Designing a minibinder against a bacterial nucleotidyltransferase domain

The site on this target, a bacterial polymerase beta nucleotidyltransferase domain-containing protein, mixes many carboxylates with a few leucines and stretches of exposed backbone. Carboxylates and peptide groups are comfortable in water, so a binder that covers them has to make up for the water it displaces.

Target sequence: MTADNEFGISPTDLARIVGVFEHHEDIDEVVLYGSRAKGNYRPGSDIDLTLCGENLNLRTLNRVSNDLDDLLLPYSFDVSIYSQIENEDLIDHIQRVGVTIYRVSGERLRQVNPLG

Starting minibinder, 73 residues: NIEGLTEAELRARIEIYEEEYEFLSQKVLKSKHWNEEVEEMAIRKKAARRLIRPLRRVLRAKLRQKQAAKAAQ

A model of the two together, with the target as the first chain:
């Protein structure tokens, strides 16, 4: 099982999913959790995602969810805003098993010339 | 089947499932601990989301056809 297939999501599909996040400027990070992050998913398992960012609101959440659905992929998505989660067991789960699948490009690419 | 629904009928069904999804989602996220009741709400929440997706697909197709017809005028 390759790293790209450990979530049960093809590399092509994952790239398209990440592409959705790149078009939403208020998203700083997206964390995958649930069965796909743990590796015990079934073919019909949802892709459970939580969004991190300071200015996220319901309007952004709904637009992201709709954009993901509009990719017409064979997955169902469940998206939340991390800062709005109050359920202690869910927070603990995300912290224990969560996998960052997207982080805003500026933070990931700020070291373009590492020899400096 | 759902392709035969009017735009108004599609919007009404989507609204019902969106309202259920949002209500259940808030209940799950605002709960304190993950128990059997929260698990059931999470299952129902996800089921509602799965029903919205095909309805939105058909609605968008109808709206695209409608917009194309206007642009041709």
């Amino acid at each position: 099982m390759t790293a790209d297939n450990e979530f049960g999501i093809s590399p092509t599909d994952l790239a398209r999913i990440v592409g959705v996040f790149e078009h939403h400027e208020d998203i700083d990070e997206v964390v995958l959790y649930g069965s796909r992050a743990k590796g015990n998913y079934r073919p019909g398992s949802d892709i459970d995602l939580t969004l991190c960012g300071e200015n996220l609101n319901l309007r952004t959440l709904n637009r992201v969810s709709n954009d993901l659905d509009d990719l017409l992929l064979p997955y169902s998505f469940d998206v939340s805003i991390y800062s709005q989660i109050e359920n202690e067991d869910l927070i603990d789960h995300i912290q224990r098993v969560g996998v960052t699948i997207y982080r805003v490009s500026g933070e990931r690419l700020r070291q373009v010339n590492p020899l400096g | 089947n759902i392709e035969g629904l009017t735009e108004a009928e599609l919007r009404a069904r989507i609204e019902i499932y969106e309202e259920e999804y949002e209500f259940l989602s808030q209940k799950v996220l605002k709960s304190k601990h993950w128990n059997e009741e929260v698990e059931e709400m999470a299952i129902r929440k996800k089921a509602a989301r799965r029903l919205i997706r095909p309805l939105r697909r058909v609605l968008r197709a109808k709206l695209r056809q409608k917009q194309a017809a206007k642009a041709a005028q």

Every structure and every effect on binding here was computed, not measured. Each candidate was made from, and compared with, the best design up to that point, called the parent sequence. Edited residues always belong to the binder.

1. The first candidate put histidine in place of Arg49, Arg53 and Arg56 in helix 2. Arg49 had formed a salt bridge with target Asp69, Arg53 had hydrogen-bonded to the backbone of target Leu73 and Tyr75, and Arg56 had paired with target Asp70. The sequence containing these edits was predicted to bind more loosely. His49 only grazed the target, His53 rested against target Asp69, and His56 had no steady partner. Histidine is shorter than arginine and mostly neutral, which probably cost both reach and charge pairing.

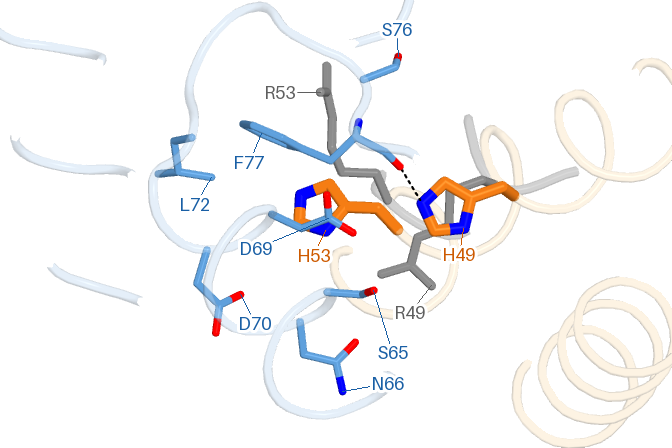
Histidine in place of Arg49 and Arg53 near target Ser65, Asn66 and Asp69, with old side chains gray, new ones orange and target residues blue. In every panel, a dashed line is a polar contact in that particular model; the text goes by what most predictions agree on, which may be fewer bonds.

2. This candidate had tryptophan in place of Tyr21 in helix 1, asparagine in place of Lys32 in the loop, and serine in place of Arg56. The old residues had contacted target Asp78, Glu88 and Asp70, respectively. The model suggested that these edits left affinity lower than before. Trp21 lay against target Leu58 and Leu61 without the hydrogen bond to Asp78, Asn32 kept only a backbone bond, and Ser56 fell out of contact. Lost polar contacts may have outweighed the new packing.

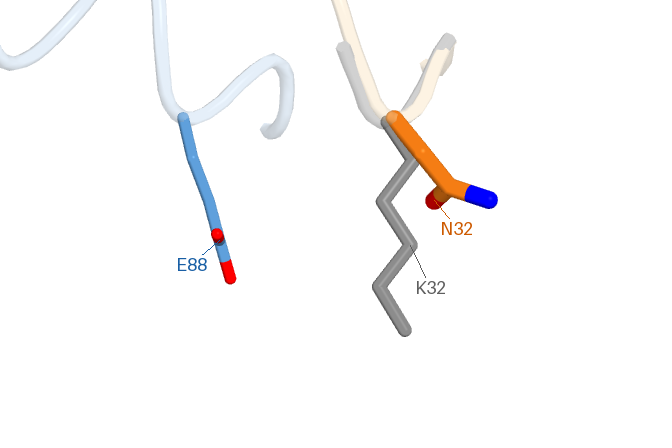
Asparagine in place of Lys32, beside target Glu88.

3. Tyrosine went in place of Lys30, which had formed a salt bridge with target Glu86 from the end of helix 1. Against the parent sequence, this edit likely lost on predicted binding. The ring lay against target Gln84 and Glu86, but the salt bridge disappeared, as did hydrogen bonds from binder Leu29 and Ser31 to target Asn87 and from binder Tyr21 to target Asp78. A neutral ring here may have nudged the binder out of register.

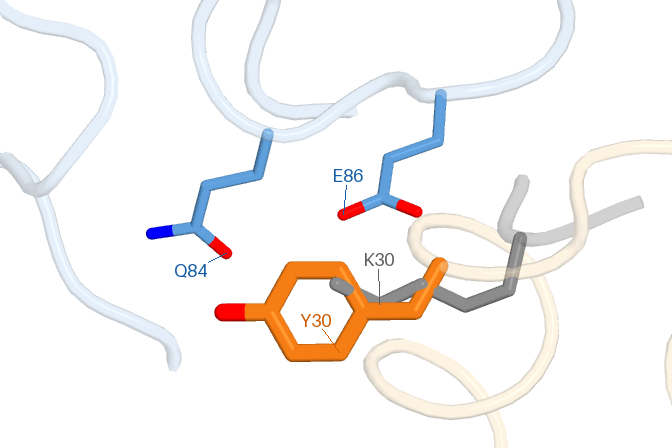
Tyrosine in place of Lys30, with target Gln84 and Glu86.

4. The edits were tyrosine in place of Lys46, glutamate in place of Arg49 and aspartate in place of Arg53. Lys46 had paired with target Asp48, and both arginines had touched target Asp69. The variant's computed affinity probably stayed level with the parent sequence, which was retained. None of the new residues held a steady contact, and the binder sat in a different pose. The tie therefore says little about whether acids would be tolerated in the original arrangement.

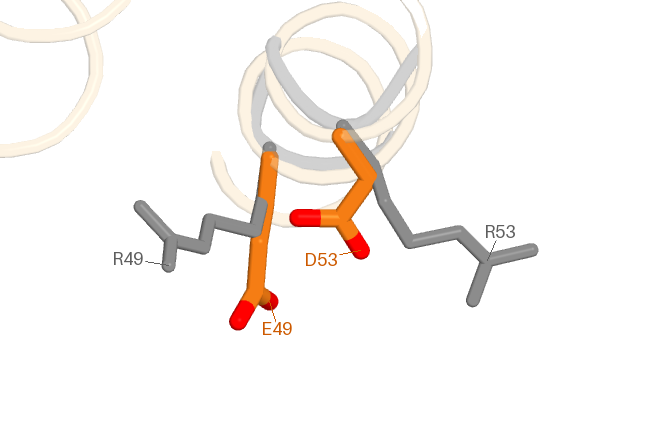
Glutamate in place of Arg49 and aspartate in place of Arg53, with the old binder laid onto the new pose and no target residue near enough to draw.

5. This candidate carried histidine in place of Lys30, leucine in place of Val38 and tyrosine in place of Arg53. Lys30 had paired with target Glu86, Val38 in helix 2 had grazed target Asn87, and Arg53 had reached the target backbone at Leu73 and Tyr75. The binder with these edits was predicted to underperform the parent sequence by a wide margin. It could not be placed reliably on the target, so contacts cannot explain the loss.

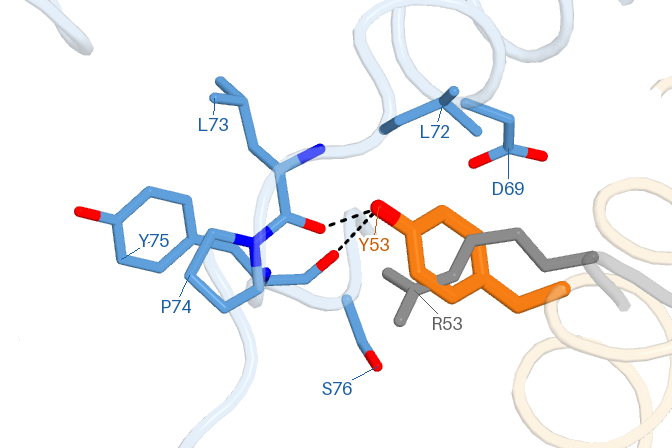
Tyrosine in place of Arg53, with target Asp69 and Leu72 through Ser76.

6. Tryptophan went in place of Glu18, a helix 1 residue with no steady partner on the target. In the computational screen, this edit was predicted to strengthen binding, and the candidate became the parent sequence. The indole settled against target Asn62 and Ser65. Binder Tyr21 gained a hydrogen bond to the backbone of target Val79, binder Arg56 gained one to target Asn66, and binder Arg49 moved its backbone bond from target Ser65 to Phe77. Covering unused helix surface probably helped, as may removing a negative charge near an acidic target.

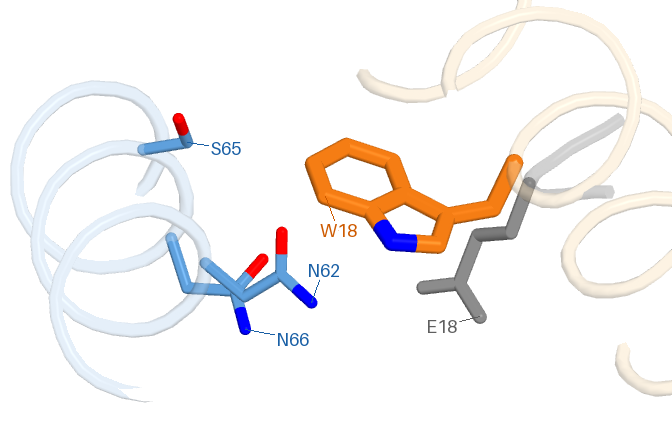
Tryptophan in place of Glu18, with target Asn62, Ser65 and Asn66.

7. Next came histidine in place of Leu29, aspartate in place of Lys45 and leucine in place of Ile52. Leu29 in helix 1 had nestled against target Ser80 and Ile85, while in helix 2 Lys45 had paired with target Asp78 and Ile52 had brushed target Asp69. The sequence containing these edits was predicted to bind far more loosely. No dependable pose emerged. An acid facing Asp78 and a polar ring beside Ile85 are both plausible causes, but neither was tested alone.

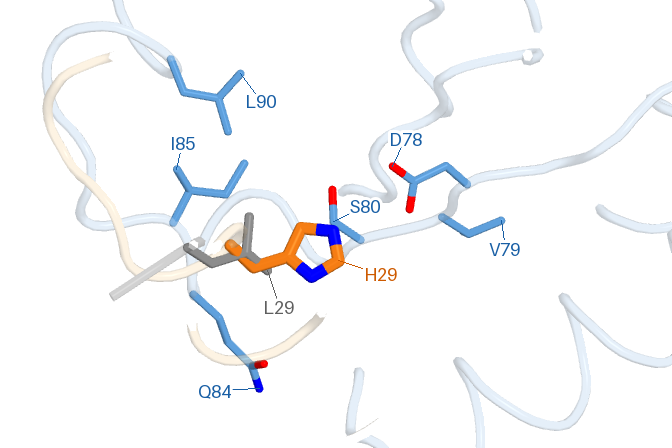
Histidine in place of Leu29, laid onto the earlier design's pose near target Ser80, Ile85 and Leu90.

8. Tyrosine went in place of Arg56, which in this parent had hydrogen-bonded to target Asn66 and paired with target Asp69. The model suggested that affinity stayed about where it was, and the edit was not kept. Tyr56 lay against target Asp69 and Asp70 and hydrogen-bonded to the latter. These contacts may have offset the lost salt bridge, so a positive charge here seemed dispensable.

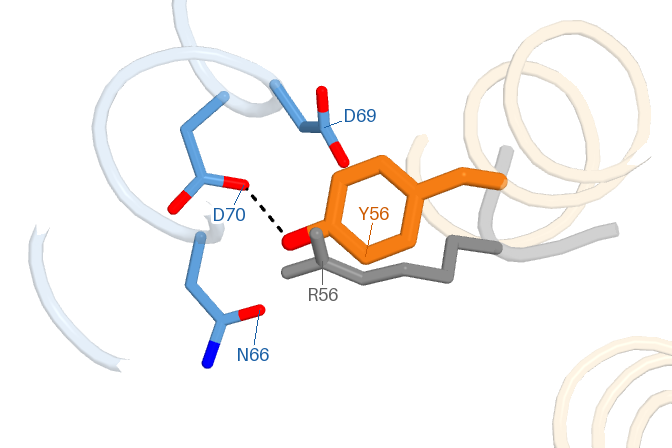
Tyrosine in place of Arg56, with target Asn66, Asp69 and Asp70.

9. This candidate had threonine in place of Ser31, serine in place of His33 and histidine in place of Arg56. Both loop residues had hydrogen-bonded to target Asn87, His33 had also touched target Glu88, and Arg56 had engaged target Asn66 and Asp69. Against the parent sequence, the combination likely lost on modelled binding. The bonds to Asn87 survived, but Ser33 no longer touched Glu88, and His56 merely leaned on Asn66. Unlike tyrosine, histidine found no replacement hydrogen bond, although the loop edits may share the blame.

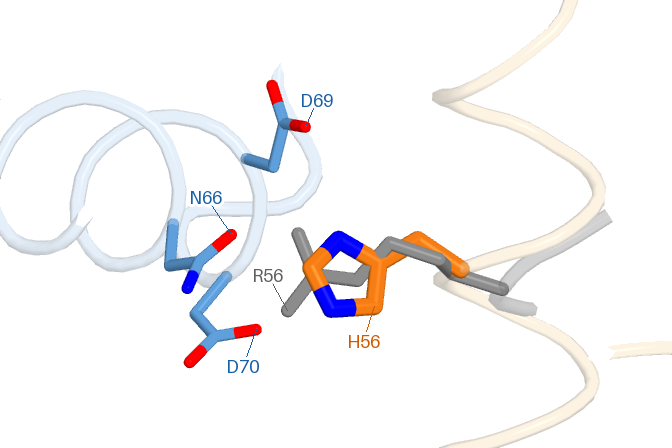
Histidine in place of Arg56, with target Asn66, Asp69 and Asp70.

10. Phenylalanine went in place of Tyr21, which had hydrogen-bonded to target Asp78 and the backbone of target Val79. The variant's predicted affinity probably sank below that of the parent sequence. Phe21 made no lasting contact, and binder Trp18 and Arg56 lost their packing on target Ser65 and salt bridge to target Asp69, respectively. Since only a hydroxyl was removed, that group probably anchored the ring and helped position its neighbours.

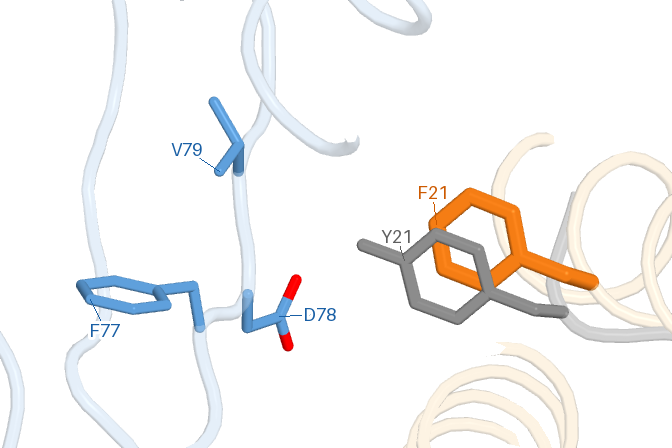
Phenylalanine in place of Tyr21, with target Phe77, Asp78 and Val79.

11. The edits were leucine in place of Tyr21, tyrosine in place of Arg50 and glutamine in place of Arg53. Tyr21 had bonded to target Asp78 and Val79, Arg50 in helix 2 had paired with target Asp46, and Arg53 had bonded to the backbone of target Leu73. This binder was expected to underperform the parent sequence badly. Its placement was too uncertain to read contacts from. Losing the Tyr21 hydroxyl plausibly contributed, perhaps compounded by losing the Arg50 charge.

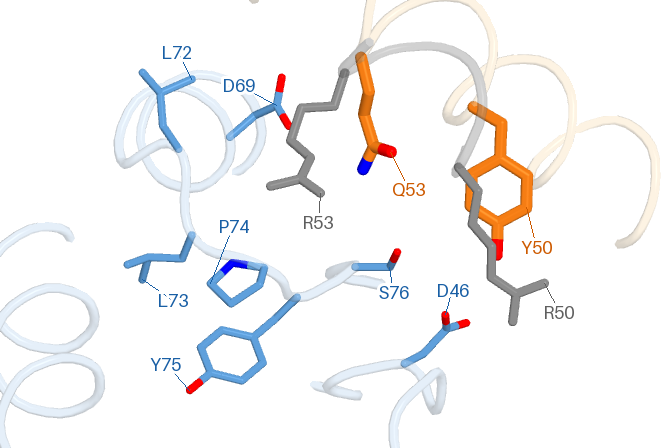
Tyrosine in place of Arg50 and glutamine in place of Arg53, near target Asp46, Asp69 and Leu73.

12. Arginine went in place of Lys30, which in this parent had rested against target Glu86 without a salt bridge. In the screen, the edit was predicted to leave binding essentially unchanged, so lysine stayed. Arg30 kept the packing and formed a salt bridge with Glu86. Either long, positive side chain appeared to suit this spot, perhaps because both complement the nearby acid.

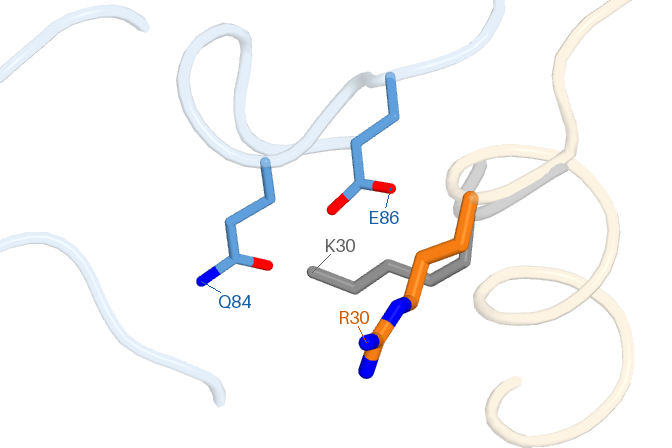
Arginine in place of Lys30, with target Gln84 and Glu86.

13. Helix 2 received aspartate in place of Glu36, leucine in place of Met41 and isoleucine in place of Arg57. Only Arg57 had steadily touched the target, at Leu72. The sequence containing these edits bound with about the same computed tightness and was not carried forward. Asp36 and Leu41 stayed out of contact, while Ile57 still met Leu72, suggesting that this contact relied on hydrocarbon more than charge.

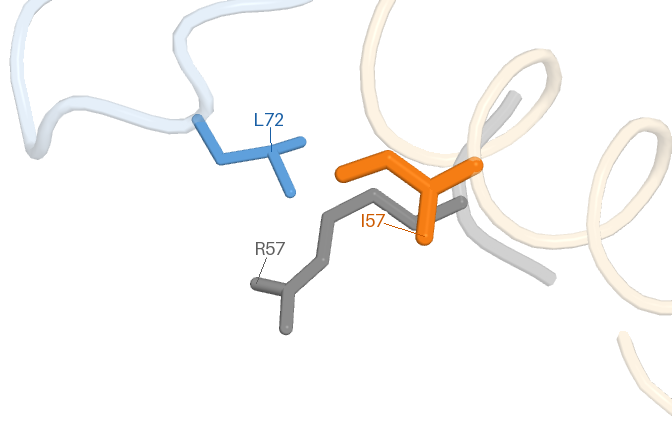
Isoleucine in place of Arg57, beside target Leu72.

14. This candidate carried tyrosine in place of Leu29, proline in place of Lys32 and arginine in place of His33. The old residues had made backbone hydrogen bonds along target Glu86 to Glu88, with Leu29 also against target Ser80 and Ile85. The model suggested that affinity remained about where it was, and the parent sequence stood. Tyr29 additionally reached target Leu90, Arg33 paired with target Glu88 and Asp89, and Pro32 kept its backbone bond, presumably through the carbonyl. The added contacts brought no evident net gain, perhaps because this segment depends mainly on its backbone.

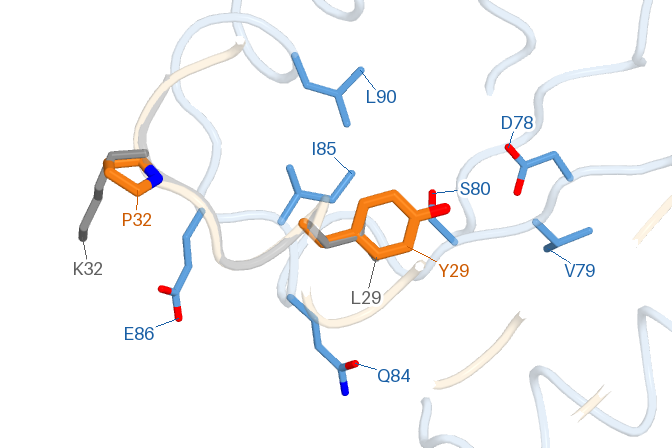
Tyrosine in place of Leu29 and proline in place of Lys32, near target Ser80, Ile85, Glu86 and Leu90.

15. The edits were arginine in place of Tyr21, phenylalanine in place of Lys32 and glutamine in place of Arg60. Tyr21 had bonded to target Asp78 and Val79, Lys32 to the backbone of target Glu88, and Arg60 in helix 2 had paired with target Asp70. Against the parent sequence, this set likely lost heavily on predicted binding. The model settled on no trustworthy pose. The result fits the other Tyr21 replacements, but the edits cannot be separated.

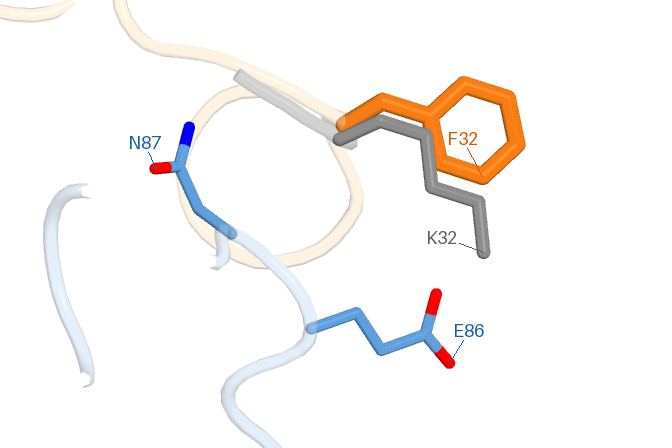
Phenylalanine in place of Lys32, with target Glu86 and Asn87.

16. This candidate had glutamine in place of Glu22, isoleucine in place of Leu29 and lysine in place of Arg60. Glu22 in helix 1 had lacked a steady partner, Leu29 had lain against target Ser80 and Ile85, and Arg60 had paired with target Asp70. The variant's modelled affinity probably rose above that of the parent sequence, which it replaced. Gln22 brushed target Leu58 and Leu61, Ile29 met target Gln84 and Ile85 with its backbone bonds intact, and Lys60 touched Asp70 without a salt bridge. Removing another acid or refitting position 29 could explain the gain, but neither was isolated.

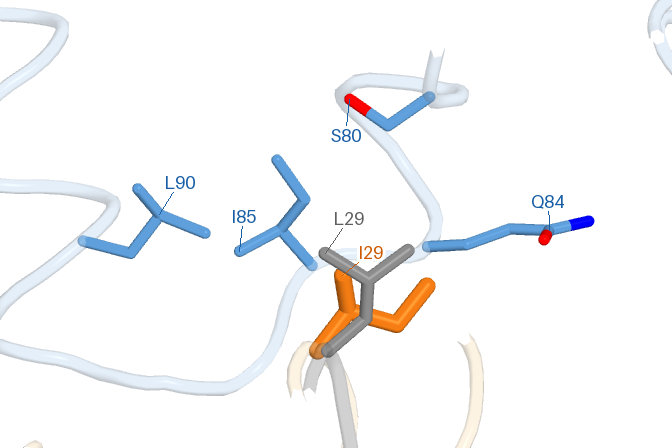
Isoleucine in place of Leu29, with target Ser80, Gln84, Ile85 and Leu90.

17. Glutamine went in place of Arg53, which had lain against target Asp69 and hydrogen-bonded to the backbone of target Leu73. The binder with this edit was predicted to roughly match the parent sequence, so arginine stayed. Gln53 kept the packing and bonded to the backbone of target Tyr75 instead. A neutral donor apparently sufficed, which suggests that this edit alone did not cause the loss in candidate 11.

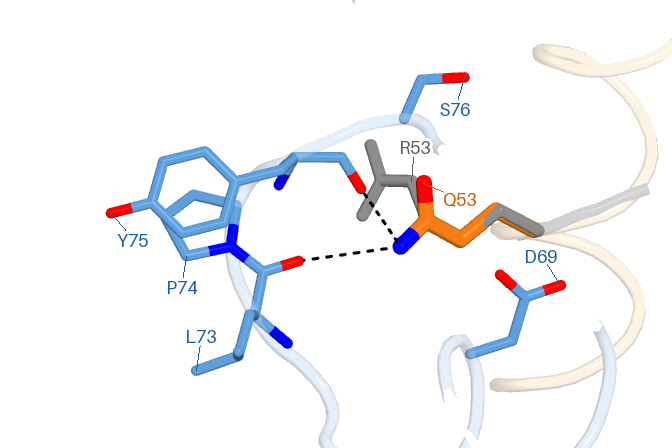
Glutamine in place of Arg53, with target Asp69, Leu73 and Tyr75.

The best design overall was candidate 16, which differed from the start by Trp18, Gln22, Ile29 and Lys60. It was predicted to bind far better than the starting design, with a confidently modelled interface.

Final sequence: NIEGLTEAELRARIEIYWEEYQFLSQKVIKSKHWNEEVEEMAIRKKAARRLIRPLRRVLKAKLRQKQAAKAAQ

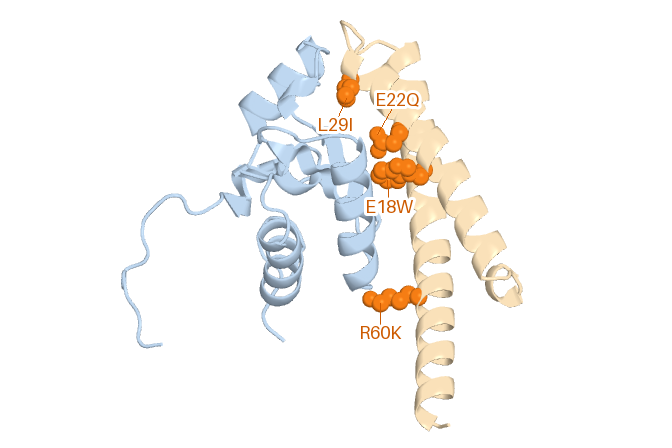
The final complex, with the target pale blue, the binder pale orange and the side chains that differ from the start as orange spheres.

On the binder's first helix, the predictions favored tryptophan at 18, against target Asn62 and Ser65, and tyrosine at 21, with its hydroxyl at target Asp78 and Val79. Single edits supported both. They also favored lysine or arginine at 30 and, less certainly, a neutral residue at 22 and a hydrophobic one at 29. Binder residues 29 to 34 followed target Glu86 to Asp89 largely through backbone hydrogen bonds.

On the second helix, positive side chains at 45, 46, 49 and 50 met target Asp78, Asp48, Asp69 and Asp46, although none was edited alone. Positions 53 and 56 accepted neutral donors that still made a hydrogen bond, and 57 accepted plain hydrocarbon. The predictions argued against removing the Tyr21 hydroxyl, putting tyrosine at 30, or stripping several positive residues at once, which tended to weaken modelled binding or move the binder to another pose.